Client: The target is pyridoxamine 5'-phosphate oxidase from Amycolatopsis: MTKNAPPRPLDETALSAFLAEHTFGALATLKRDGRPHLSTVLYDWDPGTREVRISTTEDRLKVKQLRNNPTASLYVSSADHWKFAVVEGKAELSEVTRTPEGERRLFITLKTDKLYGTALDIA

The starting nanobody, numbered sequentially, is: QVQLVESVGGLVQPGDSLRLSCAASGPGFFGGLMAWFRQVPGKEREFVSHILKGISIEYADSVEGRFTISRDSAKRTVYLQMNTLAPEDTAAYYCAAKTYGYRVSRNPESYDSWGQGTLVTVSS

The two are predicted to dock like this:
């Protein structure tokens, strides 16, 4: 028995369940010069399609950046930060829709290429 | 477009419990604002409860303490547990979703997807 085990990788089932349990994440998108842009997003995870869905207004920087370069990652952490999941993939943008409140909104759908994450068991 | 399907309702006695479910399907945004409304014939739809995933739950005063809204994101399903049912709870119950945003609202006109409704009858 060891008290100093390294972080253990989570399998697909555990990562999918983790993503489904959580609500917010950090979305990384790319500026034109290749620098990462980070933003807090409310997301929905569909385990059947392995897709992240985010509702946003059309005027956000993340939307402009994804129109230019669809590469994105979503980072989701547990409240104590010892467990996390990352979704890497390419984003698709829906058509813009006007809501009853008059907002112009669209969906970002992040299609998963790679799903990874670890947990550190603190005993 | 998101499609919402409520479970079968029922005929129950005063004091009974009943659990409704609402399953979401299709490519829409499920994880935002989900709600239950009810309607007595001849009256407007009445807010019952809504849940904003991971943020807030609200109830109409008439049901608070007796009804519980919950969701299972893995199954894309929202539930309404109705305890201590009374004849005044008799209505068609509707599941609703706001698929293009998540600003909370008790106004039916803020919801863009609706189930077909399911009848709950509490005998008098």
């Amino acid at each position: 028995m060891t008290k100093n085990a390294p972080p253990r990788p989570l399998d697909e089932t555990a990562l999918s369940a983790f993503l489904a349990e959580h609500t917010f994440g950090a979305l990384a998108t790319l500026k034109r010069d290749g620098r990462p842009h980070l933003s807090t997003v409310l997301y929905d995870w569909d385990p059947g399609t392995r897709e992240v869905r985010i509702s946003t207004t059309e005027d956000r920087l993340k939307v402009k950046q994804l129109r230019n370069n669809p590469t994105a990652s979503l980072y989701v952490s547990s409240a104590d930060h010892w467990k996390f999941a990352v979704v890497e993939g390419k984003a698709e943008l829906s058509e813009v829709t006007r809501t009853p409140e008059g907002e112009r909104r669209l969906f970002i759908t992040l299609k998963t290429d790679k799903l990874y994450g670890t947990a550190l068991d603190i005993a | 477009q998101v499609q919402l399907v409520e479970s079968v309702g029922g005929l129950v006695q005063p004091g009974d419990s009943l659990r409704l479910s609402c399953a979401a399907s299709g490519p829409g945004f499920f994880g935002g604002l989900m709600a239950w409304f009810r309607q007595v014939p001849g009256k407007e739809r009445e807010f019952v409860s809504h849940i904003l995933k991971g943020i807030s739950i609200e109830y109409a005063d008439s049901v608070e303490g007796r009804f519980t809204i919950s969701r299972d994101s893995a199954k894309r399903t929202v539930y309404l547990q109705m305890n201590t049912l009374a004849p005044e709870d008799t209505a068609a119950y509707y599941c609703a979703a706001k698929t293009y945003g998540y600003r909370v609202s008790r106004n039916p006109e803020s919801y863009d997807s609706w189930g077909q409704g399911t009848l709950v009858t509490v005998s008098s």

Consultant: All structures and binding effects here are computed, not measured.

Client: In the binder's CDR1, F30 makes a backbone hydrogen bond to the target's D44. Which way does F to N at position 30 shift affinity?

Consultant: Downward; predicted affinity drops. N30 only grazes D44, and binder R103 loses its salt bridge to target E103. The ring may help hold this loop in place.

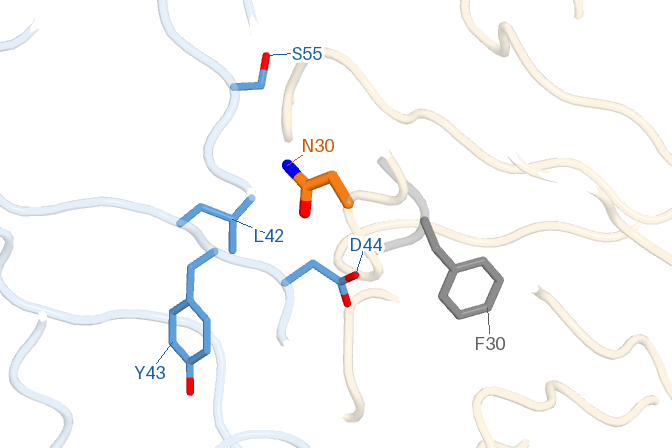
F to N at position 30 near target L42, Y43, D44 and S55, with the old side chain gray, the new one orange and target residues blue. The close-ups each come from a single predicted structure, whose polar contacts are dashed; the text counts only contacts that most of the models share.

Client: In CDR3, Y100 forms backbone hydrogen bonds with target S55 and R105 and rests on T97 and F107, while Y102 rests on L42 and S55. Is Y to F at position 100 with Y to K at position 102 an improvement or a regression?

Consultant: A predicted regression. F100 keeps the packing but loses the hydrogen bonds, K102 retains only L42, and the bridge to target E103 disappears. Lysine may cover this surface less well than a ring, but either change could be responsible.

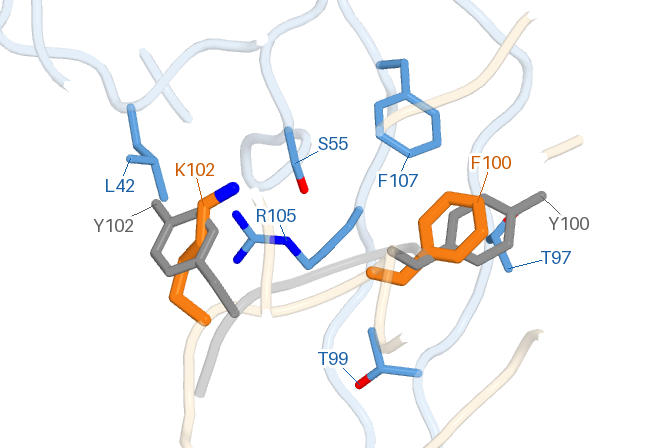
Y to F at position 100 and Y to K at position 102, near target L42, S55, T97, R105 and F107.

Client: Binder G31 brushes target D44, and K98 in CDR3 forms a salt bridge with target E101. With G to S at position 31 and K to R at position 98, is binding tighter or looser?

Consultant: Neither; it is modelled to bind about as well. R98 keeps the bridge, as suits another positive side chain. S31 adds a hydrogen bond to D44, without evident net benefit.

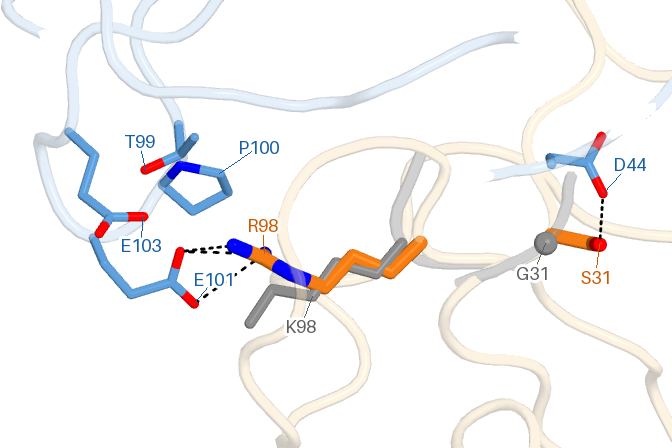
G to S at position 31 and K to R at position 98, near target D44, P100 and E101.

Client: Take K98, bridging to target E101, and Y100, against target S55, T97, R105 and F107. Is K to R at position 98 with Y to Q at position 100 tolerated?

Consultant: Yes, and predicted affinity even improves, making this mutant the running best. R98 keeps the bridge, and binder I55 gains packing on target L42. Yet Q100 only skims target S55, T97, T99 and R105, and binder S110 loses its hydrogen bond to E101. The contacts don't explain the gain, and neither change can claim it alone.

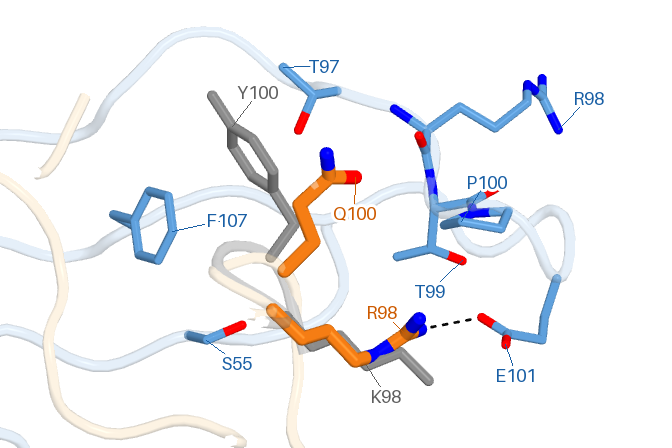
K to R at position 98 and Y to Q at position 100, near target S55, T97, E101 and F107.

Client: G31 still just brushes target D44. How does G to K at position 31 move affinity?

Consultant: Downward, by prediction. K31 lies against D44 and hydrogen-bonds to the backbone of target A20, in a helix. Despite these additions, a long side chain may be awkward here, where the small serine seemed acceptable.

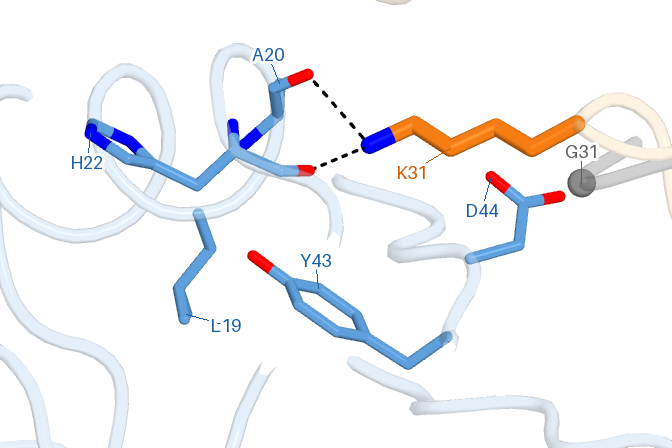
G to K at position 31, near target A20, H22, Y43 and D44.

Client: R98 bridges to target E101, and Q100 lightly touches S55, T97, T99 and R105. Is R to L at position 98 with Q to Y at position 100 better or worse than the running best?

Consultant: A large computed regression. L98 finds no lasting contact. Y100 makes a backbone hydrogen bond to target S55 and packs against T99, P100 and F107, but binder F29 leaves target D44, R53 and F107. The lost charge pair is a plausible cause, though this mutant cannot separate the changes.

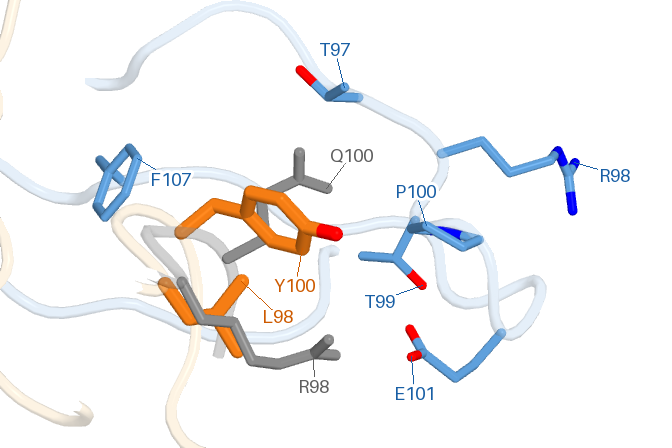
R to L at position 98 and Q to Y at position 100, near target T99, P100, E101 and F107.

Client: S110 in CDR3 sits at the edge of the target's loop residues P100 and E101. Does S to L at position 110 tighten or loosen binding?

Consultant: It loosens it in the model. L110 packs against both, but binder R103 comes off E101 and I55 off target L42. A greasy side chain may be a poor neighbour for that glutamate.

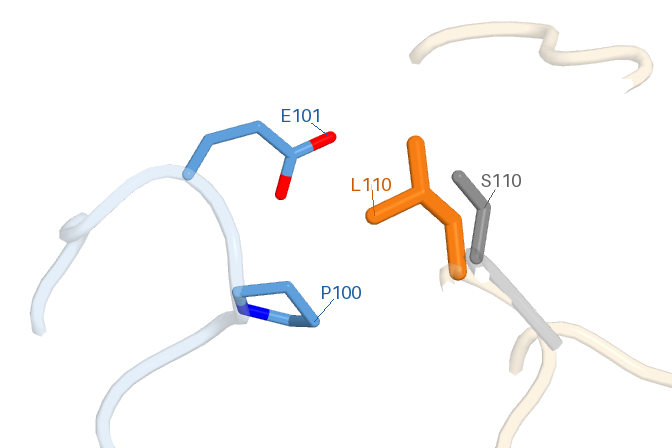
S to L at position 110, near target P100 and E101.

Client: K53 in CDR2 hydrogen-bonds to the backbone of target A20 and H22. Is K to Q at position 53 tolerated?

Consultant: Yes, with predicted affinity about unchanged. Q53 makes only glancing contact with target A20, E21 and T23, so the lysine's bonds seem to contribute little. The running best keeps K53.

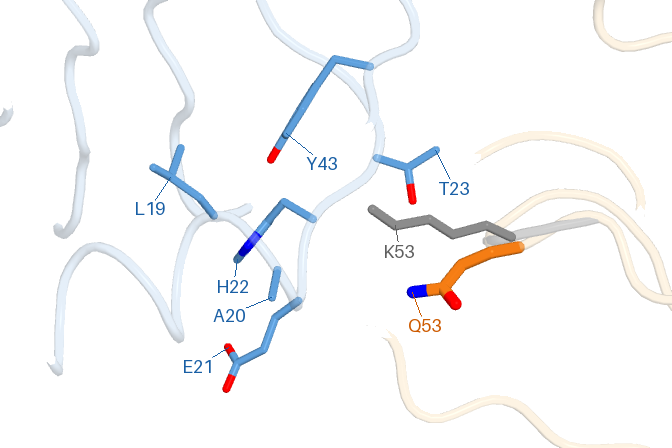
K to Q at position 53, near target A20, E21, H22 and T23.

Client: Also in CDR2, I55 lies on the target's strand residues F24 and L42. In which direction does I to R at position 55 take affinity?

Consultant: Downward; affinity likely drops. R55 makes no stable contact, and CDR1 rearranges, with F29 leaving target R53 and F107. F24 and L42 form a hydrophobic patch, which probably offers a charged group nothing to replace the water it would shed.

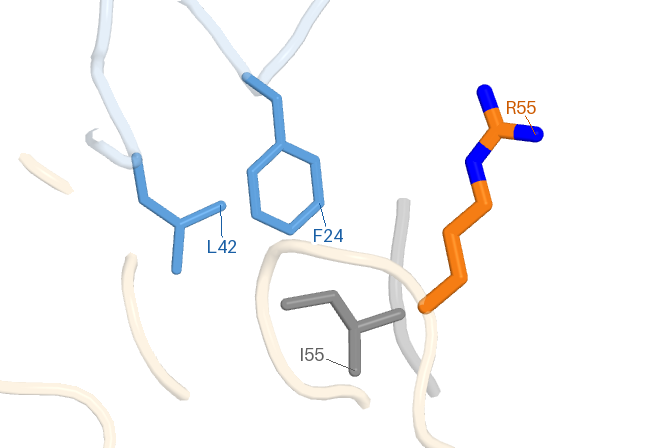
I to R at position 55, near target F24 and L42.

Client: G101 in CDR3 makes a backbone hydrogen bond to target S55. Is G to A at position 101 an improvement or a regression?

Consultant: A large predicted regression, with no reliable bound arrangement from which to read contacts. Glycine fits tight spaces and adopts backbone angles that other residues resist, so even a methyl group may keep the loop from reaching S55.

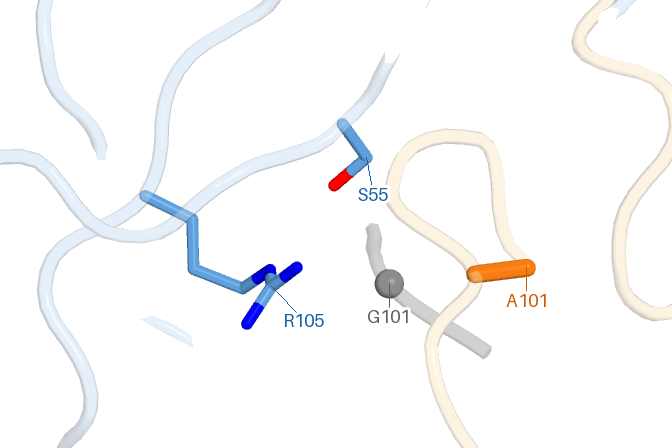
G to A at position 101, near target S55 and R105.

Client: Q100 lightly touches target S55, T97, T99 and R105. With Q to Y at position 100 alone, is binding tighter or looser?

Consultant: Neither; predicted binding is about the same, and Q100 stays. Y100 packs against target T99, P100 and R105 and hydrogen-bonds to E101, while binder F30 takes over D44 and R53 from F29. Since tyrosine alone is tolerated, the earlier large drop points to leucine replacing R98. It also cautions against crediting glutamine alone for the earlier gain.

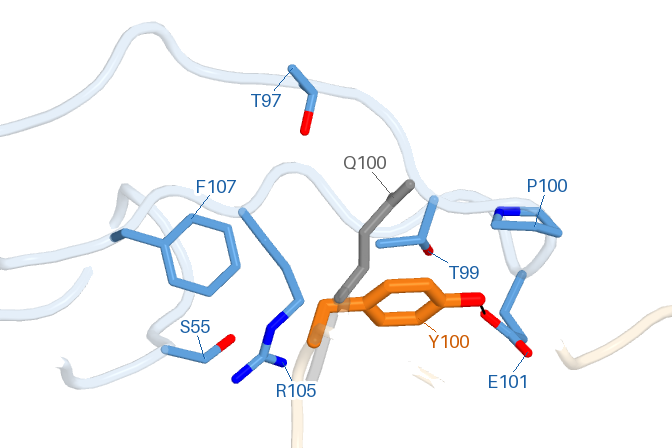
Q to Y at position 100, near target T99, P100, E101 and R105.

Client: F29 in CDR1 lies across target D44, R53, S55 and F107. Can it take F to R at position 29 without loss?

Consultant: No, predicted affinity falls. R29 keeps only D44 and F107. A flat ring probably covers these strands better, and the target's R53 may repel another positive charge.

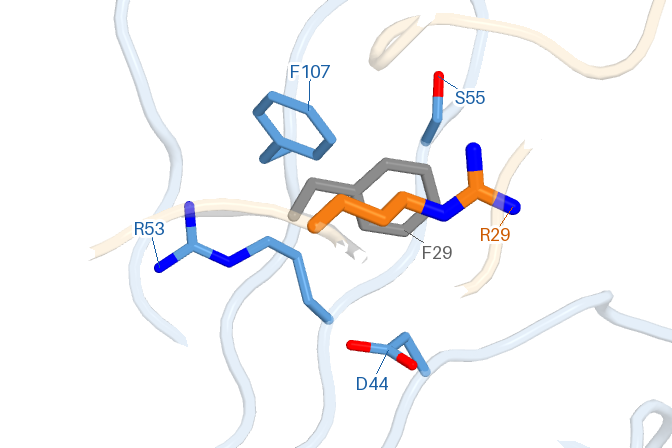
F to R at position 29, near target D44, R53, S55 and F107.

Client: F30 has its backbone bond to target D44, and R98 its bridge to E101. Which way does affinity go with F to S at position 30 and R to L at position 98?

Consultant: Downward in the prediction. S30 barely reaches target D44, S55 and F107, L98 rests on target P100, and binder F29 loses its packing on D44, R53 and F107. New hydrogen bonds from binder Q100 and S110 don't compensate. Both changes remove something that earlier mutants suggest is useful, so both may contribute.

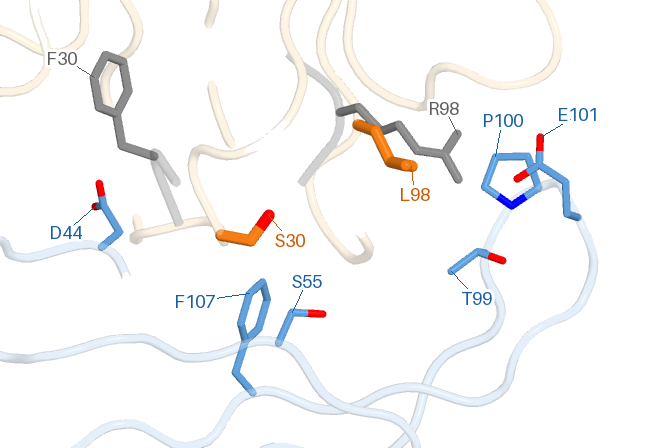
F to S at position 30 and R to L at position 98, near target D44, S55, P100 and E101.

Client: Y102 packs against target L42 and S55 and hydrogen-bonds to their backbone, while R98 pairs with E101. Is R to S at position 98 with Y to F at position 102 a gain or a loss?

Consultant: A large computed loss. S98 has no persistent contact, F102 keeps the packing without the hydrogen bonds, and binder F29 is again displaced. Losing the hydroxyl may compound the loss of the charge, but its share is unknown.

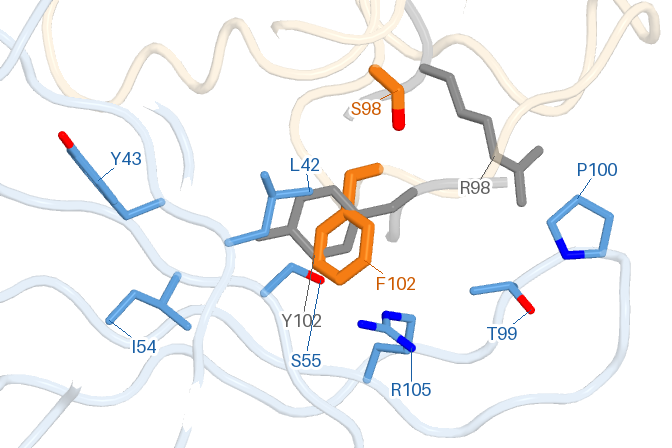
R to S at position 98 and Y to F at position 102, near target L42, S55 and P100.

Client: G54 in CDR2 grazes target T23, and R98 bridges to E101. Does G to S at position 54 with R to A at position 98 bind more tightly or more loosely?

Consultant: More loosely, as modelled. S54 gains a hydrogen bond to T23, but A98 makes no steady contact, and binder G101 loses its bond to target S55. The missing bridge is the likelier cause, although the serine's own effect is unresolved.

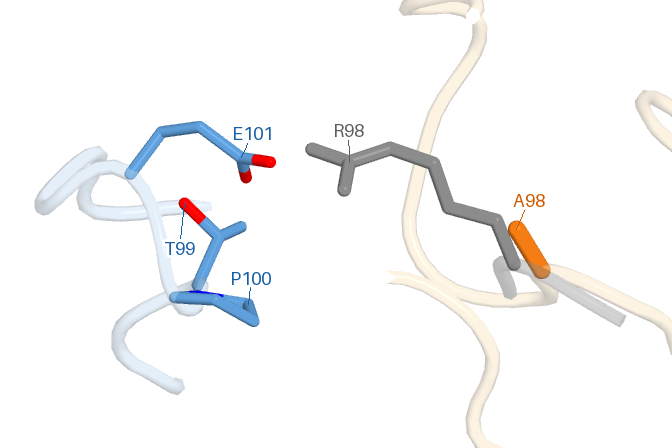
R to A at position 98, near target T99, P100 and E101.

Client: The binder's T99, in CDR3, scarcely touches target F107. Is T to N at position 99 tolerated?

Consultant: Yes, and predicted affinity improves, so this mutant becomes the running best. N99 touches F107 just as lightly. Meanwhile binder F30 gives up its bond to D44 and settles onto target L42, Y43 and S55, and F29 loses packing on R53 and F107. The benefit may be indirect, through loop shape; the residue's own contacts don't explain it.

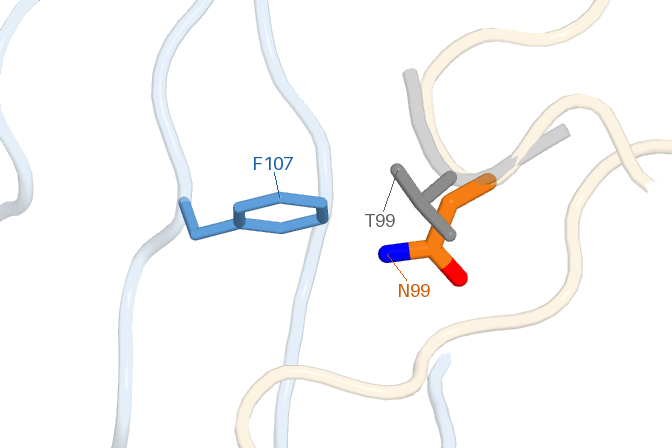
T to N at position 99, near target F107.

Client: Which design is best overall?

Consultant: The one carrying K to R at position 98, T to N at position 99 and Y to Q at position 100. It is predicted to bind far better than the start, with moderate confidence in the interface.

Its sequence is: QVQLVESVGGLVQPGDSLRLSCAASGPGFFGGLMAWFRQVPGKEREFVSHILKGISIEYADSVEGRFTISRDSAKRTVYLQMNTLAPEDTAAYYCAARNQGYRVSRNPESYDSWGQGTLVTVSS

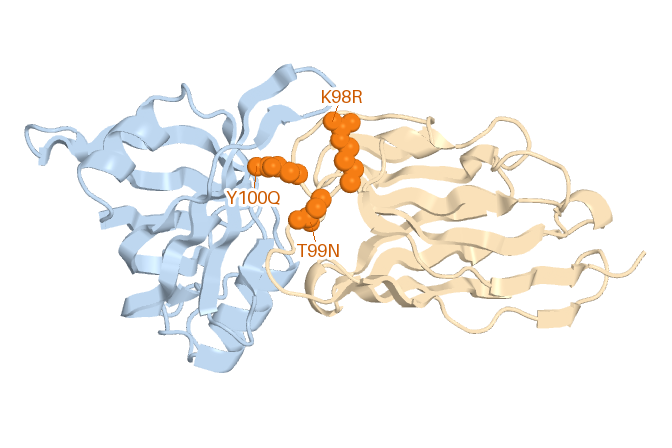
The whole final complex, with the target pale blue, the binder pale orange and the side chains that differ from the start as orange spheres.

Client: What does this target want from a binder?

Consultant: The predictions favor a positive side chain at binder position 98 to pair with target E101, and glycine at 101, whose backbone meets target S55. They favor aromatic rings at 29 and 30 over the strands around target D44, and a hydrophobic residue at 55 against L42. Tyrosine at 102 looks worth keeping, though it is never changed alone. Asparagine is preferred to threonine at 99, while 100 accepts glutamine or tyrosine and 53 lysine or glutamine.

They argue against neutralizing 98, enlarging 101, and placing arginine at 29 or 55, small polar residues at 30, lysine at 31 or leucine at 110. Extra contacts alone are no guide, since several mutants gain them and still lose predicted affinity.